Shaping a minibinder against a Nectriaceae methyltransferase

A tryptophan sat on one of the helices that formed the binding site on this methyltransferase from Nectriaceae, in a surface that mixed hydrophobic side chains with acids and bases. A 91-residue minibinder was changed step by step against it, and each new design was compared with the best so far, called the working design. Every structure and binding effect described here was computed, not measured.

Target sequence: MSSPEVPPRPRTPEELEDPAVRPEDGTIEPDTDSDSSYTKSIEVTDTESLKSSIIEYKWVHGRRFHAYGDGTYWGANDDRQQEAEDLIHELFRIVLDGKLYQSPIGENPQNILDVGCGTGIWAIDMADLHPSAEVVGVDLSPIQPNFVPLNCRFEVDDINKEWTYPDNKFDFIHLRYMTGTVPNWKDLLQKAQRYLKPGGWIEHVELWGNAMSDDGTMTEDSPLKTWVRIFDQIGEKIGNPFFWDPVEAFQEAGLQNISERKVKVPIGTWPKNKDLKQWGAWNRQFLMQGLEGFSIRGLTELLGWEYEKAQVFLVDMRKELLNPSLHSYVLVTAVWGQKPLE

Starting binder sequence: MDINIEPDEEVLKKLTEEEKKELRAAFKVVRLTLIKVREDGFLGVLLMEFFLKYFTINVIIYKNDKKLSAEIFTRNKKTKKMKIYIFEFEL

Predicted complex (target, then binder):
């Protein structure tokens, strides 16, 4: 007889205070060498590639993104979108201590649901981590791979509609990177609890797109601030907010033993700390890869921007993401809560 | 100052010989570019993209008056495994 595998314990805030994993709400120290010349130095005057074009503009004449919110998105024809989703998975793992989850789900979870699973990369890693569990990933887009662990399966469904699982089935329900996809998070979390075992856990993990700076290097006219206003407007038009408070939503949904972990994640490699430079590089790669896919349909189809104007704004965004003098970051949050035993 | 950049040995161990050759060739191009950028008096940001048989590679080279750096993102197109390398050199 083999012993059950014991999951690792969550680290305390004190254990996270070494320079490699600085406290979540501490000030990130910039690498002063990166500050000294840099508004002037962003201009790329001699850009030669030995192999391929340095910057490629995508023109979408005659074939724009399909109508937003029609529920039909087949990500298999958009390798950039899939790459962005895999990038943010790696970023979440790196910034959350290499862990797939924070919730104390015990040694032997049996049933796990990944809501909005995207490419399925989290569900697959989770199934590998817990070979005795059944892991189900559900997403609107059928972009998941065919070769998966035996204990992992995927379903194509709209998570905002009624779910088809037995009541009290899951030990753990995981929701990650779902901004702009849910009209009412309280209602979704209440619905999810129906399918969670009493004492089971729900965890929400998110990267929030409202960049901040603690030292005044981000100005009021930054494209990063315009980005926030754009997504507030898009969220209002589609009825799905991009910015909200997950702790409040967990509380209003009646979850108990709620915990939050909040982490500053740099954009780019401006931090002095080597681990934070890595976080910033992954975050910037994610943002650079995903910018157009996140926004171009919303800008043109929902906000009425001319396509050319939208693309010029995305150029401004890319320049800002590459600006070494800008000491910006976004927040990553992990929030987990427990279904009442009763 | 000698500019040496190489893929991680742990990454290389998991690759076929053809994949190793391709990845090393890309790193050699980036190394030669870093040497040229150091010598040419360039200041700013240079982007490079490689769309290869086995890898997609994105490179950000940054230089100011004190520092030269390269960020190299690699993605294996078959396995989907990704890596970011950060190399920094004082000038």
């Amino acid at each position: 007889m083999s012993s059950p595998e014991v999951p690792p314990r969550p680290r305390t805030p004190e254990e996270l205070e070494d320079p490699a994993v600085r406290p979540e709400d501490g000030t990130i120290e910039p690498d002063t060498d990166s500050d000294s010349s840099y508004t002037k130095s962003i201009e790329v005057t001699d850009t030669e590639s030995l192999k391929s074009s340095i910057i490629e503009y995508k023109w979408v004449h005659g074939r724009r993104f399909h109508a937003y919110g029609d529920g039909t998105y087949w990500g298999a024809n958009d390798d950039r979108q899939q790459e962005a989703e895999d990038l943010i998975h790696e970023l979440f793992r790196i910034v959350l201590d290499g862990k797939l989850y924070q919730s104390p789900i015990g040694e032997n979870p049996q049933n796990i649901l990944d809501v909005g699973c995207g490419t399925g990369i989290w569900a697959i890693d989770m199934a590998d981590l817990h070979p005795s569990a059944e892991v189900v990933g559900v997403d609107l887009s059928p972009i998941q791979p065919n070769f998966v662990p035996l204990n992992c399966r995927f379903e194509v469904d709209d998570i905002n509609k009624e779910w088809t699982y037995p009541d009290n089935k899951f030990d753990f329900i995981h929701l990650r990177y779902m901004t702009g996809t849910v009209p009412n998070w309280k209602d979704l979390l209440q619905k999810a609890q129906r399918y969670l075992k009493p004492g089971g856990w729900i965890e929400h993990v998110e990267l929030w797109g409202n960049a901040m700076s603690d030292d005044g290097t981000m100005t009021e006219d930054s494209p990063l601030k315009t980005w926030v206003r754009i997504f507030d407007q898009i969220g209002e038009k589609i009825g799905n907010p991009f910015f909200w408070d997950p702790v409040e939503a967990f509380q209003e949904a009646g979850l108990q033993n709620i915990s939050e972990r909040k982490v500053k994640v740099p954009i780019g490699t401006w931090p002095k700390n080597k681990d934070l430079k890595q976080w910033g590089a992954w975050n910037r790669q994610f943002l650079m890869q995903g910018l157009e896919g996140f926004s171009i349909r919303g800008l043109t189809e929902l906000l009425g921007w001319e396509y050319e104007k939208a693309q010029v704004f995305l150029v401004d965004m890319r320049k800002e993401l590459l600006n070494p003098s800008l000491h910006s970051y976004v927040l990553v949050t992990a929030v987990w809560g427990q279904k009442p035993l009763e | 100052m000698d500019i040496n950049i190489e893929p991680d040995e742990e990454v290389l161990k998991k690759l076929t010989e053809e994949e190793k050759k391709e990845l090393r060739a890309a790193f050699k191009v980036v190394r030669l570019t870093l040497i040229k950028v150091r010598e040419d008096g360039f200041l700013g940001v240079l982007l490079m993209e490689f769309f290869l048989k086995y890898f997609t590679i994105n490179v950000i080279i940054y230089k100011n008056d004190k520092k030269l750096s390269a960020e190299i993102f690699t993605r294996n197109k078959k396995t989907k495994k990704m890596k970011i390398y950060i190399f920094e050199f004082e000038l």

The starting binder met the target mainly through its four strands. On the fourth, M82 and I84 both touched that tryptophan, the target's W282.

The binder change M82F was predicted to weaken binding greatly. Phenylalanine reached the same target residues as methionine, D86, L87 and W282, but the binder shifted. Its Y62 gained a backbone hydrogen bond with target S34, while its R75 lost a salt bridge to target D86. A rigid ring may have fitted poorly where a flexible chain could adapt.

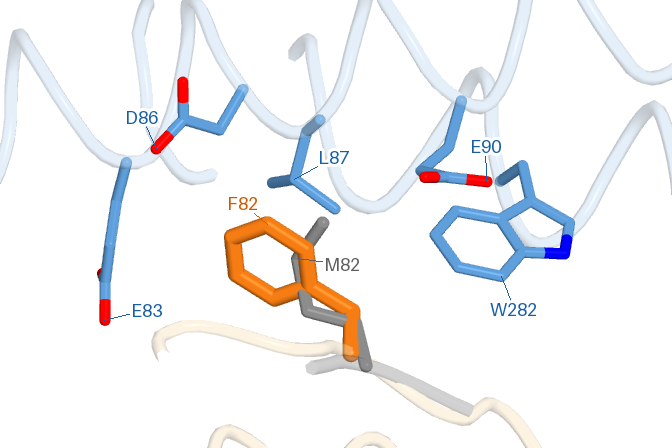
M82F near target D86, L87 and W282, with the old side chain gray, the new one orange and target residues blue. Here and below, any dashes link polar atoms that lie close in one sampled model; some don't hold up in repeat predictions, and the text doesn't count them.

With E49H/E71L, predicted binding was weaker. Position 49, on the first strand, went from no stable contact to grazing target H66. On the third strand, E71 had hydrogen-bonded to target T269 and formed a salt bridge with R284, whereas leucine only rested against A281. Losing those polar contacts was a plausible cause, though the two changes were not tested separately.

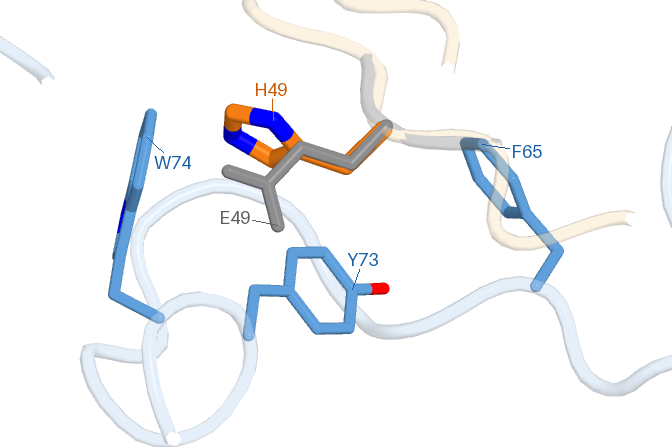
E49H near target F65, Y73 and W74, with the old binder laid onto the new pose.

I84H was predicted to be very harmful. Isoleucine had nestled against target A281 and W282, with a backbone hydrogen bond to Q278. The histidine design could not be placed reliably, so its contacts were unknown, but a polar ring probably suited this hydrophobic spot badly.

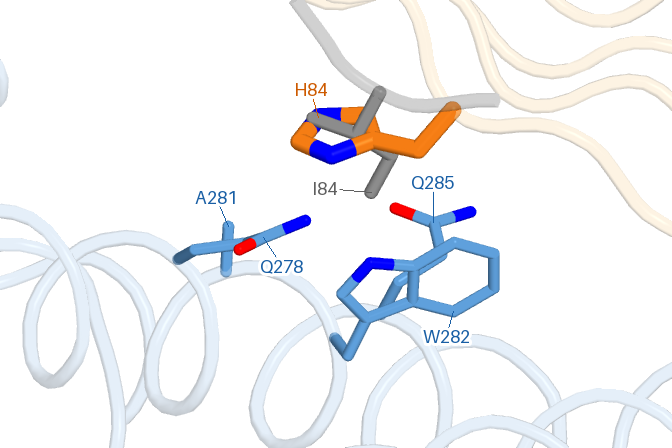
I84H beside target Q278, A281 and W282.

Y62D, on the second strand, was predicted to bind far more weakly. Tyrosine had lain against target Y38 and P324, and with aspartate no dependable arrangement of the complex emerged. A short, charged side chain would be a poor substitute for a broad ring against those two residues.

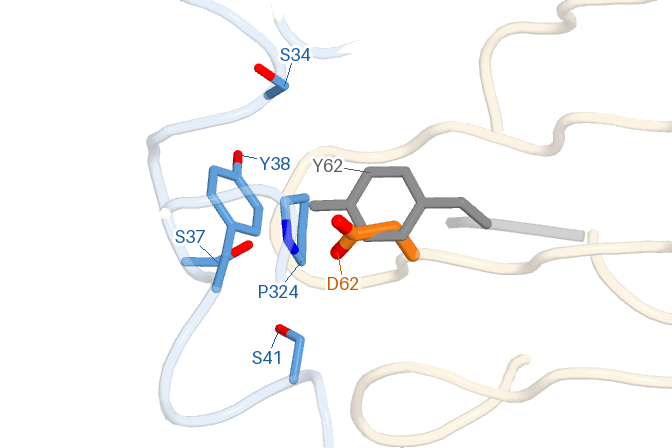
Y62D near target Y38 and P324, with the variant laid onto the earlier design's pose.

I84V was predicted to be harmful. Valine, one carbon smaller, kept the backbone bond to target Q278 and the contact with W282 but no longer reached A281. The binder's M82 picked up target E90, which apparently did not make up for the looser fit.

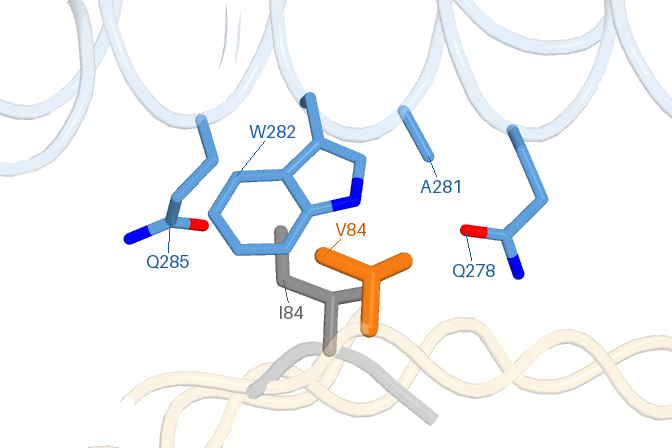
I84V among target Q278, A281 and W282.

F73Y, on the third strand, left predicted binding about the same. Tyrosine preserved the ring's contacts with target E83, L87 and Q285 and added a hydrogen bond to E83. An exposed hydrogen bond often gains little because it replaces bonds to water, which may have been the case here. The working design kept phenylalanine.

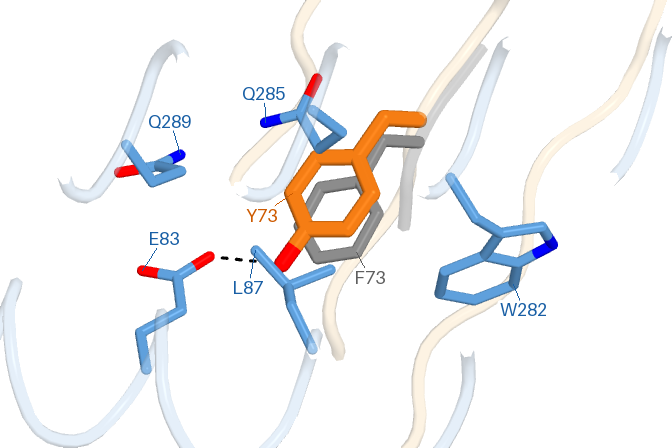
F73Y near target E83, L87 and Q285.

K66N was predicted to be harmless, with no clear gain. Neither lysine nor asparagine at this loop position made lasting contact with the target, and the change was not kept.

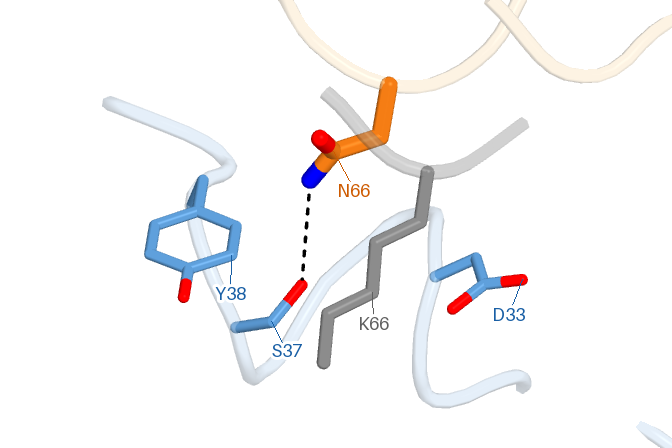
K66N with target D33, S37 and Y38.

L47E, on the first strand, was predicted to bind more tightly. Glutamate leaned on target L322 as leucine had, as its own short carbon chain allows. The binder shifted, and target D31 lost both a salt bridge with binder K67 and an unfavorable closeness to binder E88. These mixed effects did not clearly explain the gain. L47E entered the working design.

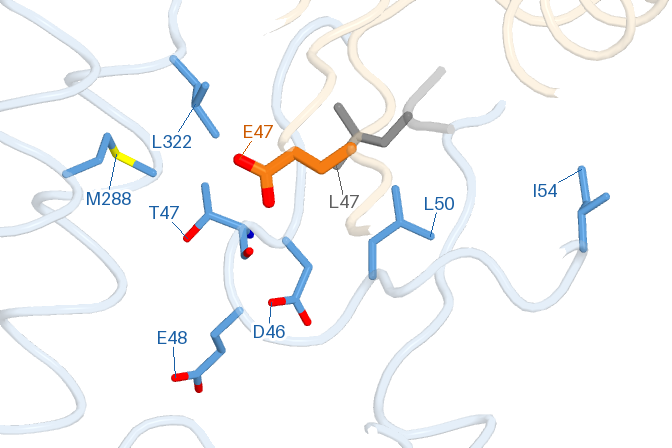
L47E near target L50, M288 and L322.

For I84L, predicted binding was weaker. Leucine still touched target A281 and W282, but the backbone hydrogen bond to Q278 disappeared, and binder E71 moved from target A281 to T269. Leucine has the size of isoleucine but branches farther from the backbone. Together with histidine and valine, it suggested that this spot was sensitive to shape as well as hydrophobicity.

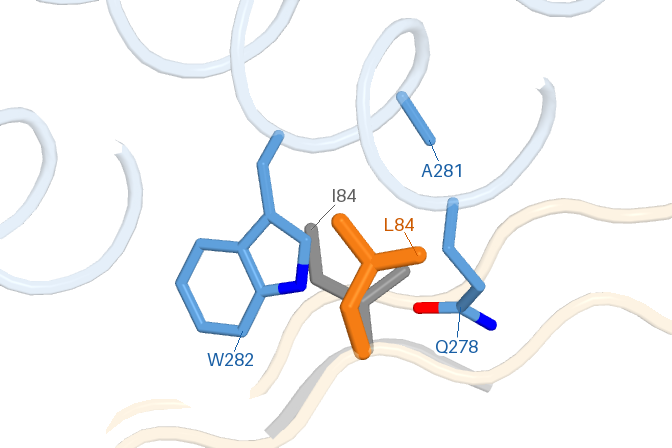
I84L beside target Q278, A281 and W282, with the old binder laid onto the new pose.

F51D, on the first strand, was predicted to be helpful. Neither side chain held a contact with the target, yet the binder adopted a different pose. The effect was presumably indirect, and the contacts offered no explanation. The working design now carried L47E/F51D.

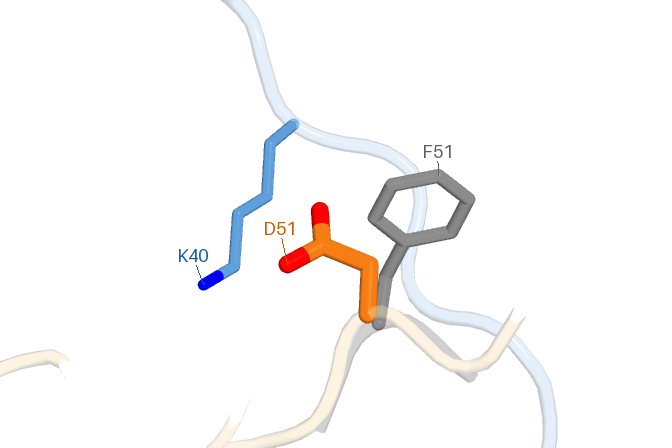
F51D near target K40, with the old binder laid onto the new pose.

D40S/F50L gave stronger predicted binding. Binder position 40 lay in a loop and position 50 on the first strand, and neither engaged the target steadily before or after. The pose shifted, but no direct contact accounted for the gain, and neither change could be credited alone. Both joined the working design.

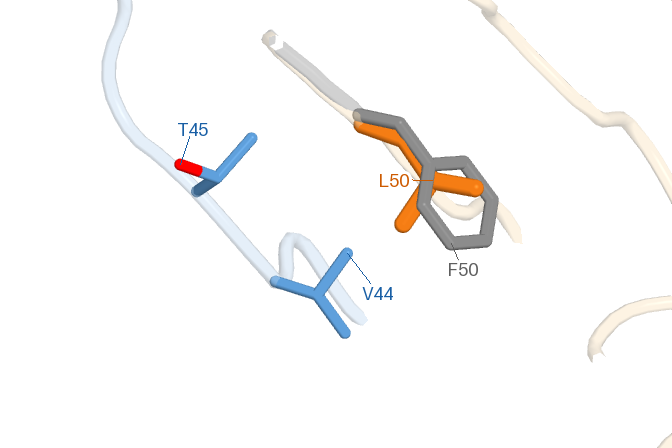
F50L near target V44 and T45, with the old binder laid onto the new pose.

Y62F made little difference to predicted binding. In this working design the tyrosine touched only target P324. Phenylalanine kept that contact and added R284, while binder V45 lost touch with P324. Set beside the aspartate result, this suggested that the ring mattered more than its hydroxyl. Tyrosine stayed.

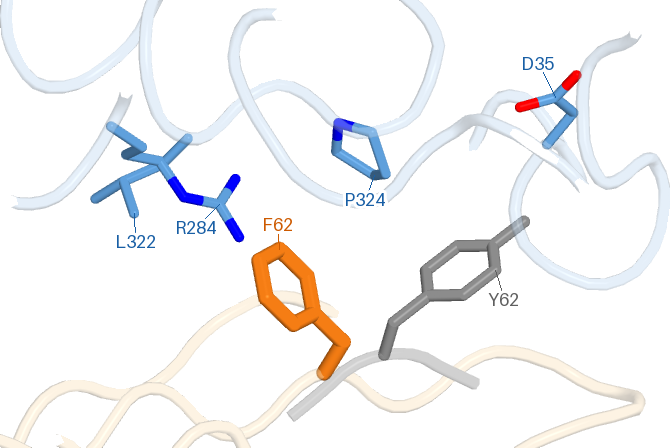
Y62F near target R284, L322 and P324.

E71K was predicted to bind far more weakly. Glutamate had rested on target A281 and paired with R284, and the lysine design yielded no trustworthy model of the complex. Reversing the charge would remove that salt bridge and probably set two positive side chains against each other.

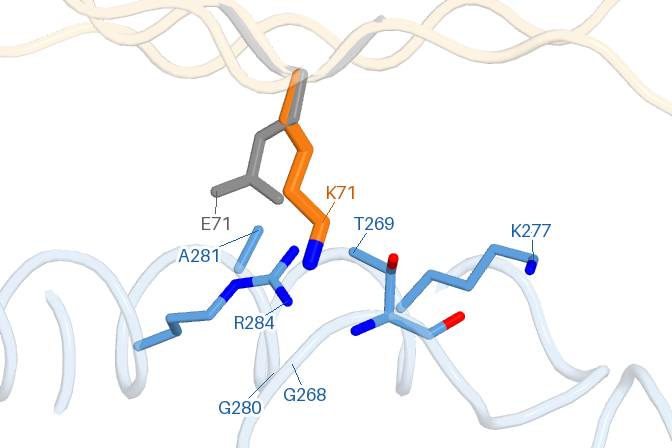
E71K near target K277, A281 and R284, with the variant laid onto the earlier design's pose.

With F73Q, predicted binding fell sharply. Glutamine still met target Q285 but gave up the ring's contact with L87. As the binder shifted, its I60 left target R284 and its Y62 reached Y38. Since tyrosine had been tolerated here, the likely problem was the loss of an aromatic face covering L87.

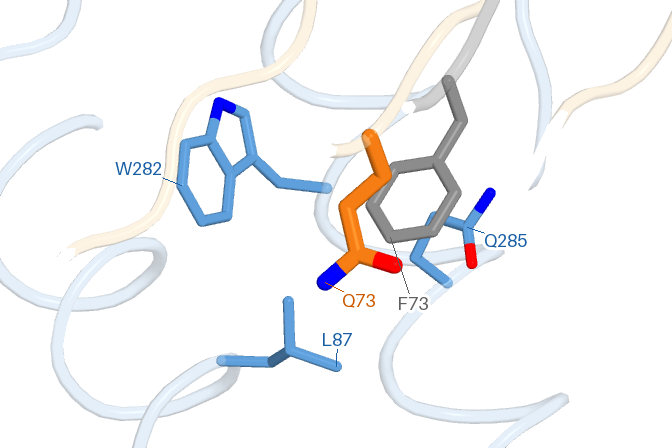
F73Q near target L87, W282 and Q285.

E71F was predicted to be very harmful. The ring touched target A281 and Q285 but could not form the salt bridge with R284. Other contacts went too: binder V45 with target P324, I60 with R284, and the backbone bond from I84 to Q278. All three replacements tried at position 71 removed the negative charge, and each of those designs fared worse, which pointed to the pairing with R284 as important.

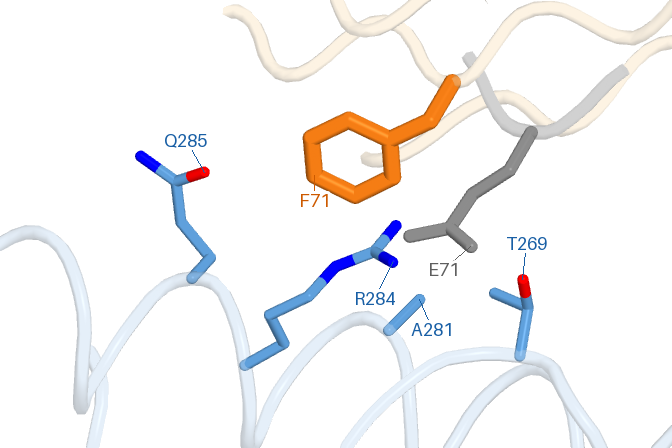
E71F among target T269, A281, R284 and Q285.

The best design overall carried D40S/L47E/F50L/F51D and was predicted to bind far more tightly than the starting binder. In its confidently modelled interface, E47 also formed a salt bridge with target R318, a possible benefit of the acid at that position.

Final binder sequence: MDINIEPDEEVLKKLTEEEKKELRAAFKVVRLTLIKVRESGFLGVLEMELDLKYFTINVIIYKNDKKLSAEIFTRNKKTKKMKIYIFEFEL

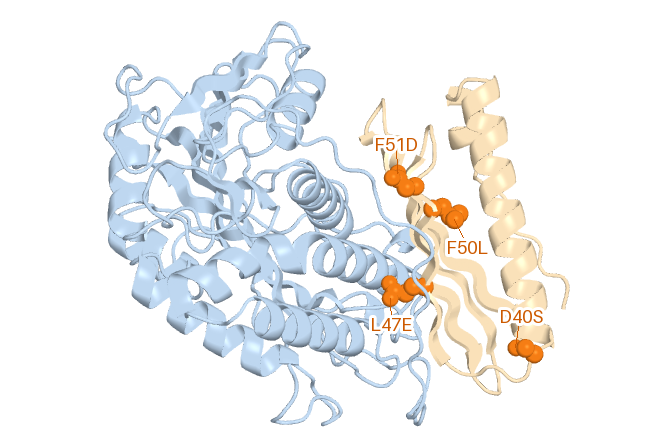
The whole final complex, with the target pale blue, the binder pale orange and the side chains that differ from the start as orange spheres.

Against this target, the predictions favored a closely fitted hydrophobic center: binder M82 against target L87 and W282, I84 against A281 and W282 with its backbone bonded to Q278, and phenylalanine or tyrosine at 73 over L87 and Q285. They also favored an aromatic ring at binder position 62 beside target P324, glutamate at 71 facing R284, and glutamate at 47 near R318 and L322. Binder V45, I60 and I86 added packing, and R75 and E88 made salt bridges with the target's E83/D86 and K277 respectively, though none of these five was varied.

The changes to avoid, by the same predictions, were phenylalanine at binder position 82, histidine or even the close relatives valine and leucine at 84, aspartate at 62, glutamine at 73, and a positive or hydrophobic side chain at 71. No change at the center improved predicted binding. The gains came from position 47 and from positions with no steady target contact, where the reasons remained uncertain.